# Worked Example: Substitutions in a Minibinder Against a MoaD/ThiS Family Protein

The target is a MoaD/ThiS family protein from Euzebya.

Target sequence: MDTPVVTVKLFAALRDAAGTGEVSVAAPTTLPTLLQELSERFGQRFADRLRVAAVMVDGMPTDPESERPVPAGAEVALLPPFAGG

Starting binder, an 88-residue minibinder: NELLEELLTEDERRFARRLAKRFARNEEEGEAMLRNIAEYIEEAEADIDEADARFLIEFLREFRKKVTSPELRRKATELIRKLEEKLQ

In silico complex, binder last:
Amino acid sequence: MDTPVVTVKLFAALRDAAGTGEVSVAAPTTLPTLLQELSERFGQRFADRLRVAAVMVDGMPTDPESERPVPAGAEVALLPPFAGG
Amino acid sequence: NELLEELLTEDERRFARRLAKRFARNEEEGEAMLRNIAEYIEEAEADIDEADARFLIEFLREFRKKVTSPELRRKATELIRKLEEKLQ
């Protein structure tokens, strides 16, 4: 039985901190909810790196504080900083 | 050559190149991205993780190959050198 999820791709320093390059979170969600869940899941070192990470949703740079829904099947990429921290 | 392969995963290399190709198509987005990277490099408080630096170098090298603006090519080259300095 498929559970609706958002796929999160973790790159570089975040991959190292999490010990994996990919995780799923329940859908639908928002970026603030998703990022908080990942911080709780992977701990403080990961959360610190998230502070400066660039966020893309389905290939579009996206404000990490956006409250727009992220639907099931979306892909969120958490990348090395393209924005100042 | 294990050294080169162990710095980034193949998925990360491919993603950096795909991202660079995408941002090279829009000069305004490309310039903004280069500015953001420059600001990140200049911040003294941010430790630059080696994997992050390697990802950005891969991105910048491919971006430089694809972008047509000589100004943006020169900026990408400058940023690559700065990132390489921070790795050692």
């Amino acid at each position: 039985m498929d559970t609706p999820v958002v796929t999160v791709k973790l790159f570089a320093a975040l991959r190292d901190a999490a010990g994996t390059g990919e995780v799923s979170v329940a859908a639908p969600t928002t970026l603030p909810t998703l990022l908080q869940e990942l911080s709780e899941r992977f701990g403080q070192r990961f959360a610190d790196r998230l502070r400066v990470a660039a966020v893309m949703v389905d290939g579009m740079p996206t404000d990490p504080e956006s409250e727009r829904p992220v639907p099931a099947g979306a892909e969120v990429a958490l990348l090395p900083p393209f924005a100042g921290g | 050559n294990e050294l080169l392969e162990e710095l980034l995963t193949e998925d990360e290399r491919r993603f950096a190149r795909r991202l660079a190709k995408r941002f090279a198509r829009n000069e305004e987005e490309g310039e903004a991205m280069l500015r953001n990277i420059a600001e990140y490099i200049e911040e003294a408080e941010a430790d630059i993780d080696e994997a992050d630096a390697r990802f950005l170098i891969e991105f910048l090298r491919e971006f430089r190959k694809k972008v047509t603006s000589p100004e943006l090519r020169r900026k990408a080259t400058e940023l690559i050198r700065k990132l390489e300095e921070k790795l050692q």

The structures and the binding changes described here are computed, judged from a structure prediction model's view of the interface, and none has been measured in the lab.

## Round 1: L19R

Leu19 lies on the binder's helix 2, and this substitution replaces it with arginine. The variant is expected to be a weaker binder, so the starting design remains the template. Leu19 packs against the target's Met56 and Phe82, whereas Arg19 makes only slight contact with Met56, Gly59 and Ala83. Elsewhere, binder Glu12 no longer packs on target Arg15, nor Met33 on Phe82. A likely reason is that a charged side chain is a poor replacement for a greasy one between hydrophobic neighbors.

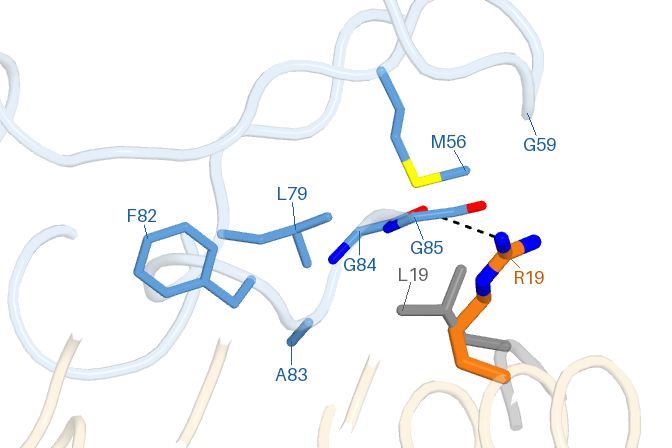
L19R, with the old side chain in gray, the new one in orange and target residues, including Met56 and Phe82, in blue. The close-ups each come from a single predicted structure, whose polar contacts are dashed; the text counts only contacts that most of the models share.

## Round 2: F23Y

Position 23 is also on helix 2, and here phenylalanine becomes tyrosine. The substitution is predicted to improve binding, and Tyr23 is carried forward in the template. Phe23 has only a light touch on the target's Pro61, while Tyr23 packs against target Phe82. Since both side chains are aromatic, the ring alone cannot account for the gain; the added hydroxyl perhaps favors a placement nearer Phe82.

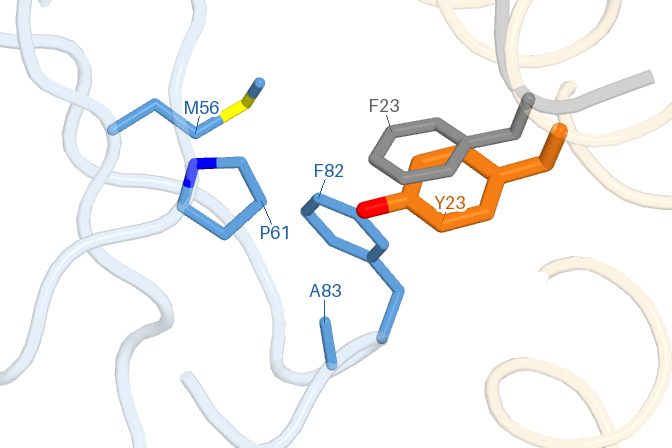
F23Y, shown with target residues Met56, Pro61, Phe82 and Ala83.

## Round 3: A51S

Ala51, on helix 4, packs against the target's Ala12. Changing it to serine is predicted to impair binding, and the template keeps alanine. Ser51 still packs on Ala12 and even gains a hydrogen bond to target Asp16, but binder Glu12 stops packing on target Arg15. Perhaps the polar hydroxyl costs more to bury than its new hydrogen bond returns.

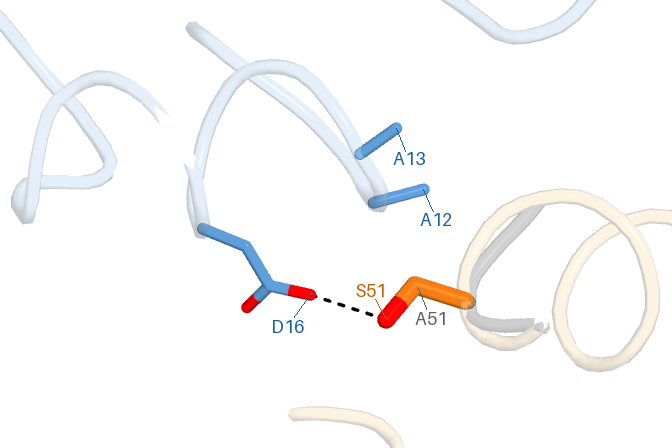
A51S, shown with target residues Ala12, Ala13 and Asp16.

## Round 4: L56H

Histidine replaces Leu56, further along helix 4. This is expected to be a weaker binder, and Leu56 stays. The leucine packs on the target's Pro80 and Phe82; His56 keeps Pro80 and adds a hydrogen bond to the backbone of Pro81, but loses Phe82. Around it, Tyr23 and Ile37 also come away from Phe82, and Tyr40 from target Val52, while Asn36 gains packing on Phe82 and Glu43 on Gly84. The more polar ring probably suits this hydrophobic contact less well than leucine does.

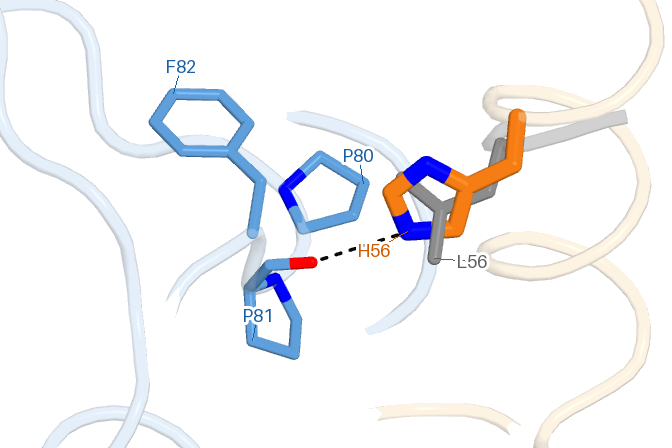
L56H, shown with target residues Pro80, Pro81 and Phe82.

## Round 5: L56Y

The same leucine now becomes tyrosine. The variant is predicted to impair binding, so the template is again unchanged. Tyr56 packs on the target's Pro80 and Pro81 and hydrogen-bonds to the backbone of Pro81, yet it too gives up Phe82. Ile37 loses Phe82 and Tyr40 loses Val52. New salt bridges, from binder Asp11 to target Lys9 and from Asp52 to Arg49, do not make up the difference, nor does Asn36 packing on Phe82. Tyrosine's bulk may keep it from filling leucine's place.

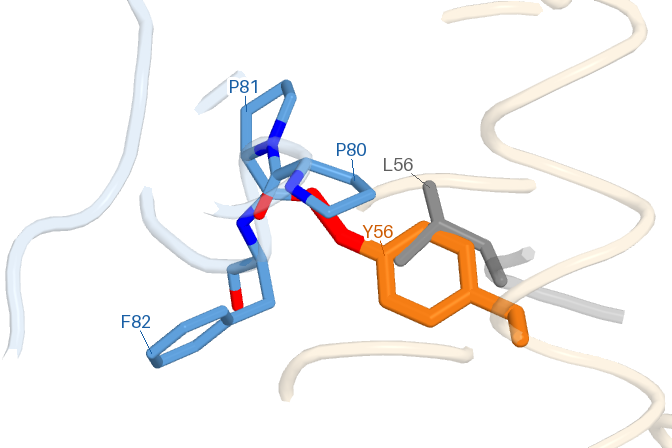
L56Y, shown with target residues Pro80, Pro81 and Phe82.

## Round 6: E12D

Glu12, on helix 2, is shortened to aspartate with its charge intact. Even so, the variant is expected to be a weaker binder, and glutamate is retained. Glu12 packs on the target's Phe11 and Arg15, hydrogen-bonds to the backbone of Ala12 and forms a salt bridge with Arg15. Asp12 keeps all of this except the packing on Arg15, while binder Phe55 gains packing on Ala12. The shorter side chain plausibly covers less of the arginine.

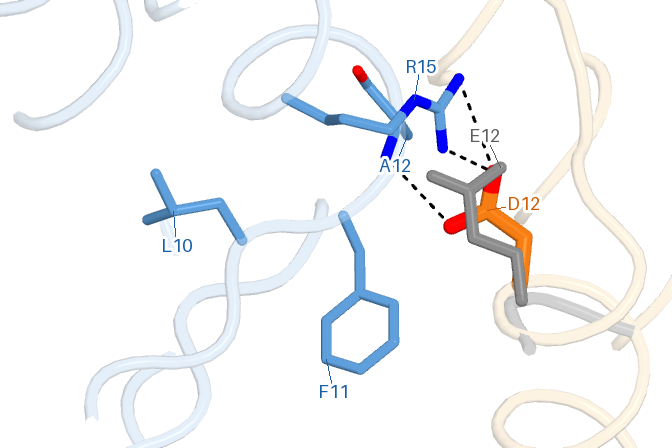
E12D, shown with target residues Leu10, Phe11, Ala12 and Arg15.

## Round 7: F59M

Phe59 sits on helix 4 and makes no steady contact with the target. Replacing it with methionine is predicted to improve binding, so Met59 joins Tyr23 in the template. Met59 packs against the target's Phe82, although binder Phe15 loses its packing on Met56. Methionine is flexible and hydrophobic, which may help it settle against the aromatic ring.

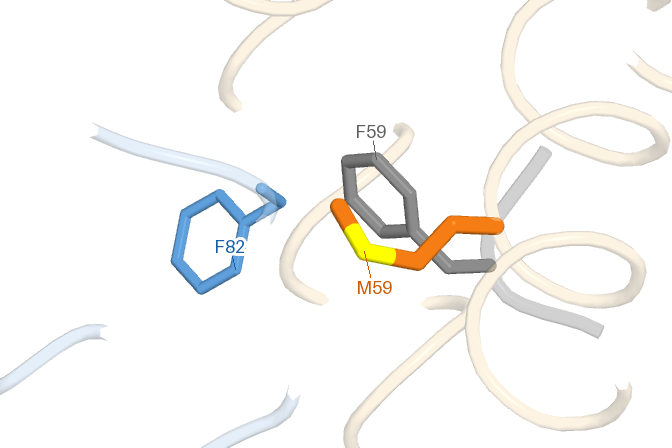
F59M, shown with target residue Phe82.

## Round 8: L56Y

Tyrosine at position 56 is tried again, now alongside Tyr23 and Met59. This time the variant is expected to be a much weaker binder, and leucine stays in the template. Leu56 now packs on the target's Pro80, Pro81 and Phe82. Tyr56 keeps the prolines and hydrogen-bonds to the backbone of Pro81, but again loses Phe82. Asp49 also loses its salt bridge with target Arg49, Asp52 its packing on Ala13, and Tyr40 its packing on Val52. Gains by Phe15, Asn36 and Tyr40 do not offset this. Tyrosine's size again looks like a poor match.

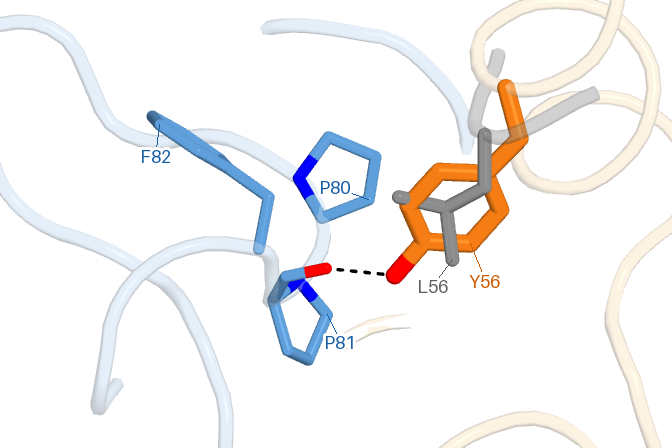
L56Y in the template carrying Tyr23 and Met59, shown with target residues Pro80, Pro81 and Phe82.

## Round 9: K65E

Lys65 is on helix 4, with no steady contact to the target. Reversing its charge to glutamate is predicted to leave binding about the same, and the template keeps lysine. Glu65 makes no steady contact either, which fits the lack of any clear effect.

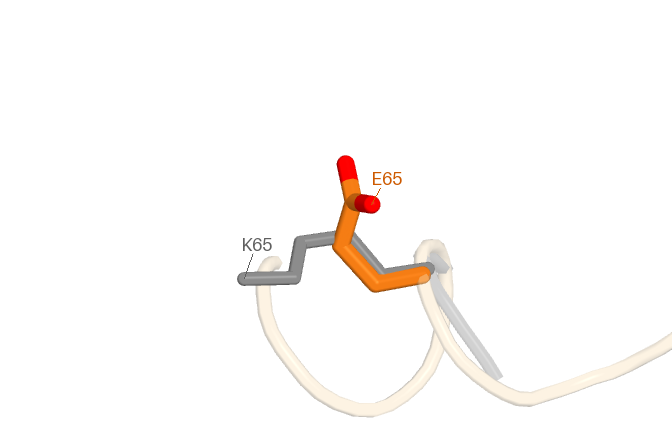
K65E, with no target residue close enough to be drawn.

## Round 10: Y40I

On helix 3, Tyr40 is replaced by isoleucine. The variant is predicted to impair binding, and tyrosine remains. Tyr40 packs on the target's Val52 and Pro81; Ile40 holds on to Pro81 but not Val52. Leu56 also loses Phe82, and the hydrogen bond from Leu7's backbone to target Arg15 disappears. New packing by Phe15, Leu19 and Arg22 does not compensate. Isoleucine is smaller than tyrosine, and probably cannot cover the same surface.

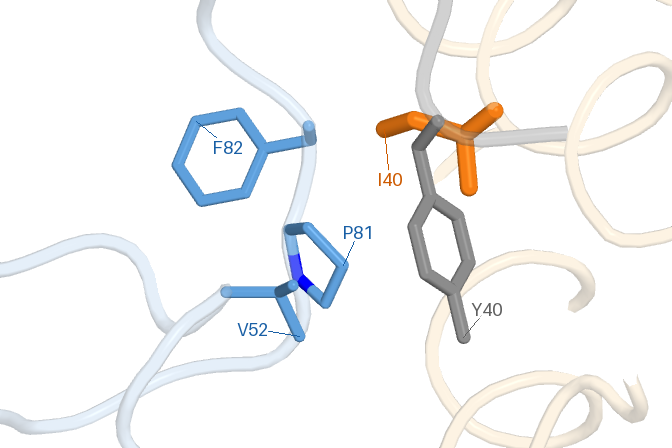
Y40I, shown with target residues Val52, Pro81 and Phe82.

## Round 11: Y40L

Leucine takes its turn at position 40. It is expected to be a much weaker binder, so the template does not change. Like isoleucine, Leu40 keeps Pro81 and loses Val52. Leu7's backbone hydrogen bond to Arg15 is lost here too, as is Arg22's hydrogen bond to the backbone of target Gly59, and binder Asp49 ends up near the like-charged Asp16 of the target. The smaller, non-aromatic side chain again seems insufficient; the contacts do not settle why leucine fares worse than isoleucine.

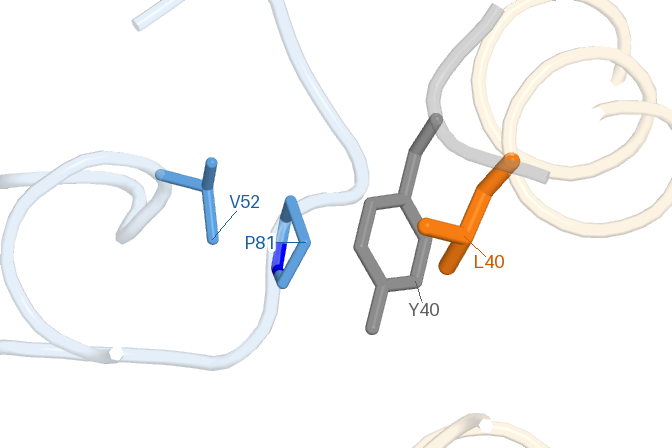
Y40L, shown with target residues Val52 and Pro81.

## Round 12: D52I

Asp52, on helix 4, becomes isoleucine. This variant is predicted to impair binding greatly, and aspartate is kept. Asp52 hydrogen-bonds to the backbone of the target's Ala13 and packs on Ala13 and Pro80. With Ile52 the model no longer places the binder on the target with confidence, so no new contacts can be read. An aliphatic side chain cannot make the aspartate's hydrogen bond, which is a plausible part of the loss.

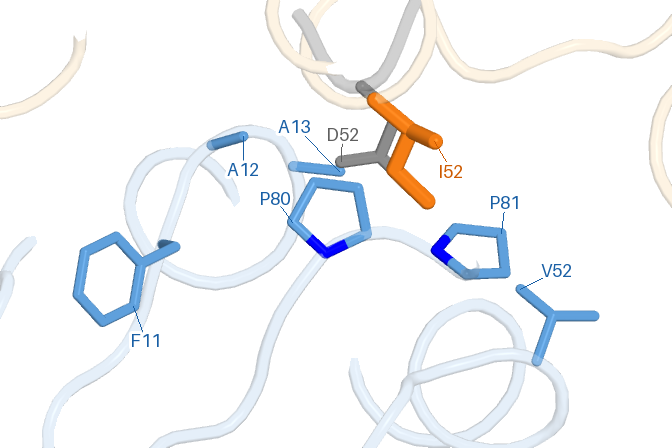
D52I, laid onto the earlier design's pose, with target residues including Ala13 and Pro80.

## Round 13: L19V

Position 19 returns, this time with valine. The variant is expected to be a much weaker binder, and Leu19 stays. Val19 still packs on the target's Met56 and Phe82, so its own contacts do not explain the size of the drop. The losses lie elsewhere: Glu12 from Arg15, Leu56 from Phe82, and Arg22's hydrogen bond to the backbone of Gly59. Valine's shorter side chain may fill the space less completely.

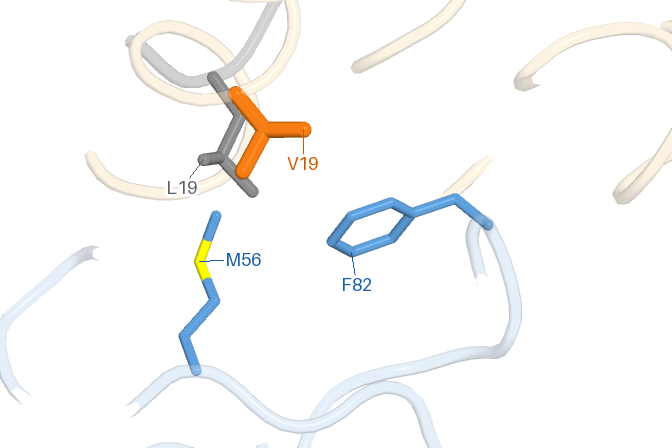
L19V, shown with target residues Met56 and Phe82.

## Round 14: I37V

Ile37, on helix 3, packs on the target's Phe82. Trimming it to valine is predicted to impair binding greatly, and the template keeps isoleucine. Val37 still packs on Phe82, but Leu56 no longer does. Phe15 gains Met56 and Arg22 gains Pro61, without rescuing the prediction. Less hydrocarbon against Phe82 is a possible cause, though the contacts only hint at so large an effect.

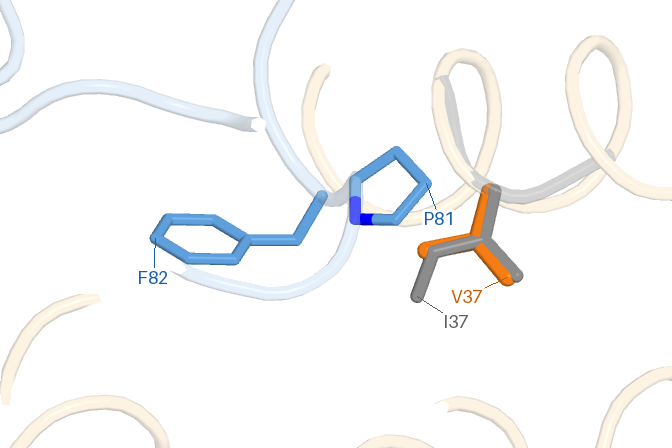
I37V, shown with target residues Pro81 and Phe82.

## Round 15: I37T

Threonine is the next replacement for Ile37. It too is expected to be a much weaker binder, leaving the template as it was. Thr37 only grazes the target's Phe82, and Tyr40 loses its packing on Val52, while Phe15 and Arg22 pick up new packing. Threonine is both smaller and more polar than isoleucine, so it likely offers the aromatic ring less hydrophobic surface.

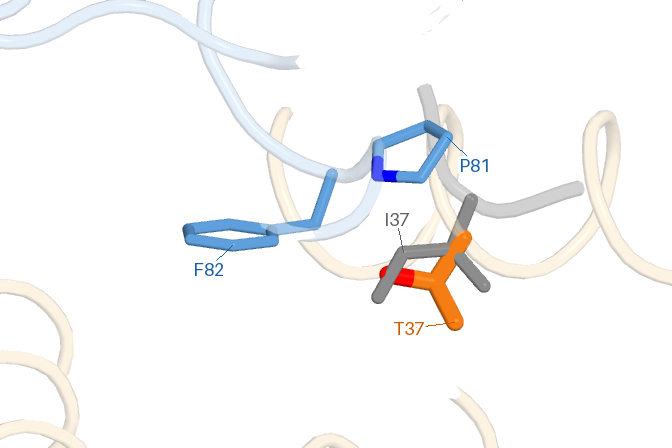
I37T, shown with target residues Pro81 and Phe82.

## Round 16: D49A

Asp49 lies in a binder loop, where it packs on the target's Ala13 and forms a salt bridge with target Arg49. Its replacement by alanine is predicted to impair binding, and aspartate is retained. Ala49 packs on Arg49 but cannot pair with its charge, and the packing on Ala13 is gone. Arg22's hydrogen bond to Gly59 and Leu56's packing on Phe82 are lost as well. Removing the negative charge is the simplest explanation.

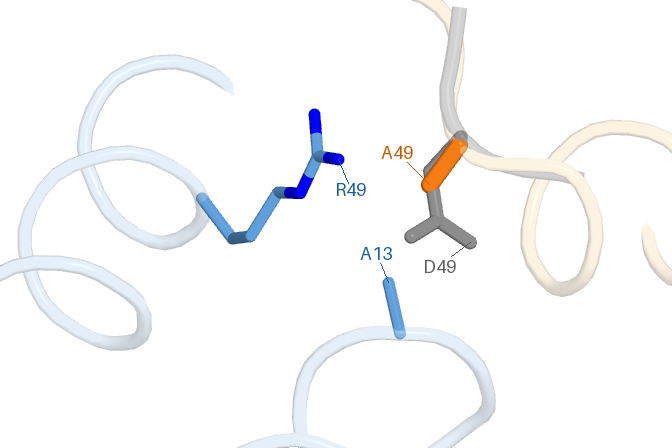
D49A, shown with target residues Ala13 and Arg49.

## Round 17: E12Y

Glu12 is now exchanged for tyrosine. The result is expected to be a much weaker binder, so glutamate remains in the template. Tyr12 still packs on the target's Phe11, but the salt bridge and packing with Arg15 and the hydrogen bond to the backbone of Ala12 all vanish. Thr9 and the backbone of Leu7 also lose Arg15, and Leu56 loses Phe82. A neutral ring cannot replace the carboxylate's pairing with arginine.

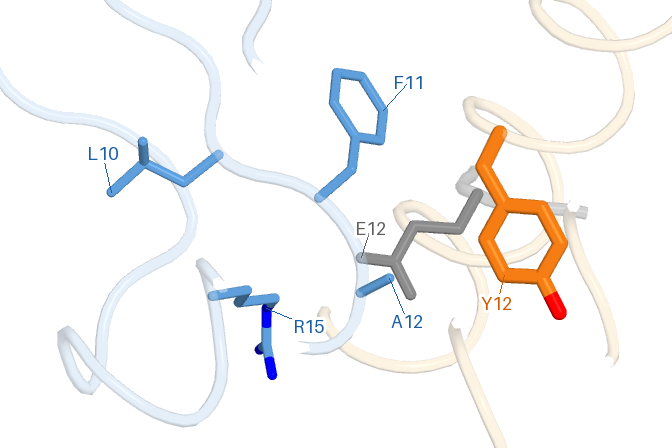
E12Y, shown with target residues Leu10, Phe11, Ala12 and Arg15.

## Round 18: F55L

Phe55, on helix 4, packs on the target's Leu79 and Pro80. Leucine here is predicted to impair binding greatly, and phenylalanine stays. Leu55 keeps Pro80 and gains Ala12, but loses Leu79. Glu12 and Leu7 give up contacts with Arg15, and Tyr40 with Val52. The smaller side chain, lacking an aromatic ring, probably covers this surface less well.

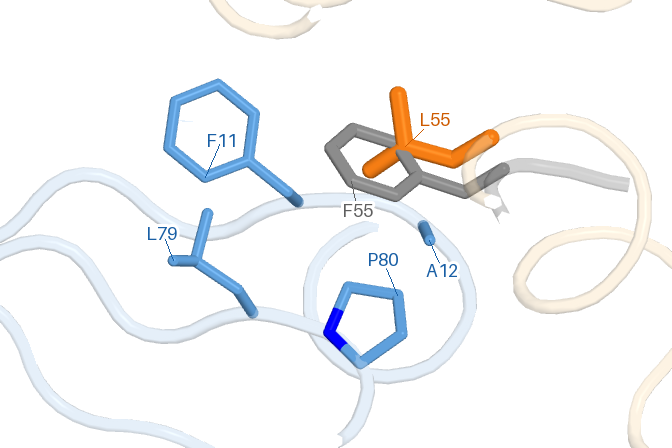
F55L, shown with target residues Phe11, Ala12, Leu79 and Pro80.

## Round 19: D47S

Asp47 sits in a loop and, in the template, has no steady contact with the target. Changing it to serine is predicted to make little difference to binding, and the template keeps aspartate. Ser47 makes no steady contact either, consistent with a position that contributes little directly.

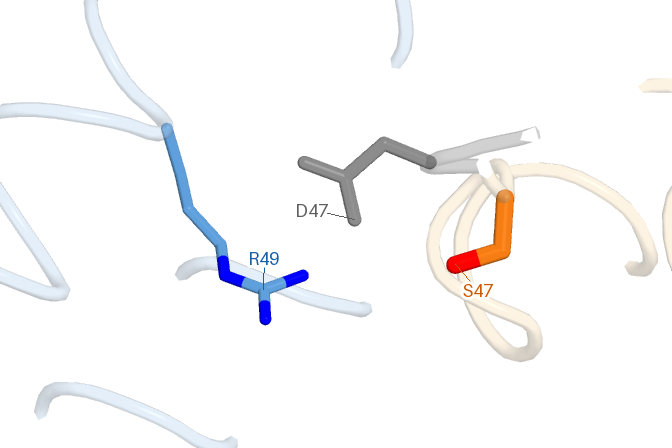
D47S, shown with target residue Arg49.

## The Final Design

The best design carries F23Y and F59M, and is predicted to be a much stronger binder than the starting design.

Final sequence: NELLEELLTEDERRFARRLAKRYARNEEEGEAMLRNIAEYIEEAEADIDEADARFLIEMLREFRKKVTSPELRRKATELIRKLEEKLQ

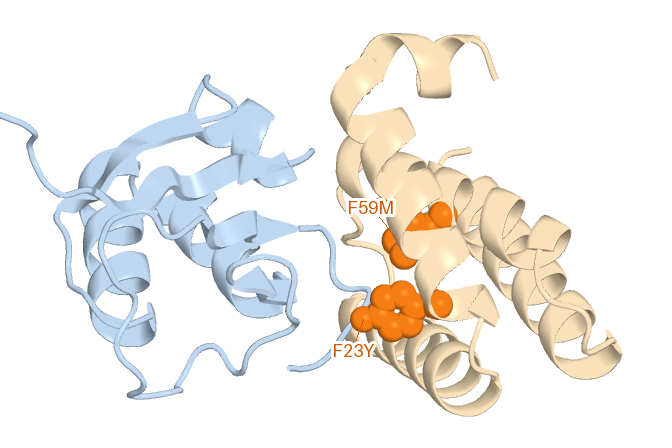
The whole final complex, with the target in pale blue, the binder in pale orange and the side chains that differ from the start as orange spheres.

## What This Target Wants from a Binder

The predictions favor a hydrophobic cluster around the target's Phe82. Leu19, Ile37 and Leu56 serve it best as they are: smaller, more polar or bulkier replacements are all predicted to weaken binding. Tyr23 and Met59 add to the cluster, and each is predicted to help when introduced alone. Beside it, Tyr40 and Phe55 call for large aromatic side chains to cover Val52, Leu79 and the nearby prolines; the aliphatic replacements tried there fall short.

The target's Arg15 and Arg49 favor negative charge. Glu12 appears to need both its charge and its length, and Asp49 its carboxylate. Asp52 is best left able to hydrogen-bond to the backbone of Ala13, and Ala51 best left small and nonpolar, though serine is the only alternative tried there.

What to avoid, then, is charge or added polarity in the Phe82 cluster, trimmed side chains where they pack, and loss of the acids facing the arginines. A new hydrogen bond does not reliably repay lost packing, as position 56 shows. Positions 47 and 65, without steady contacts, appear tolerant of the changes tried. Many substitutions also shift contacts elsewhere, so these reasons remain inferences.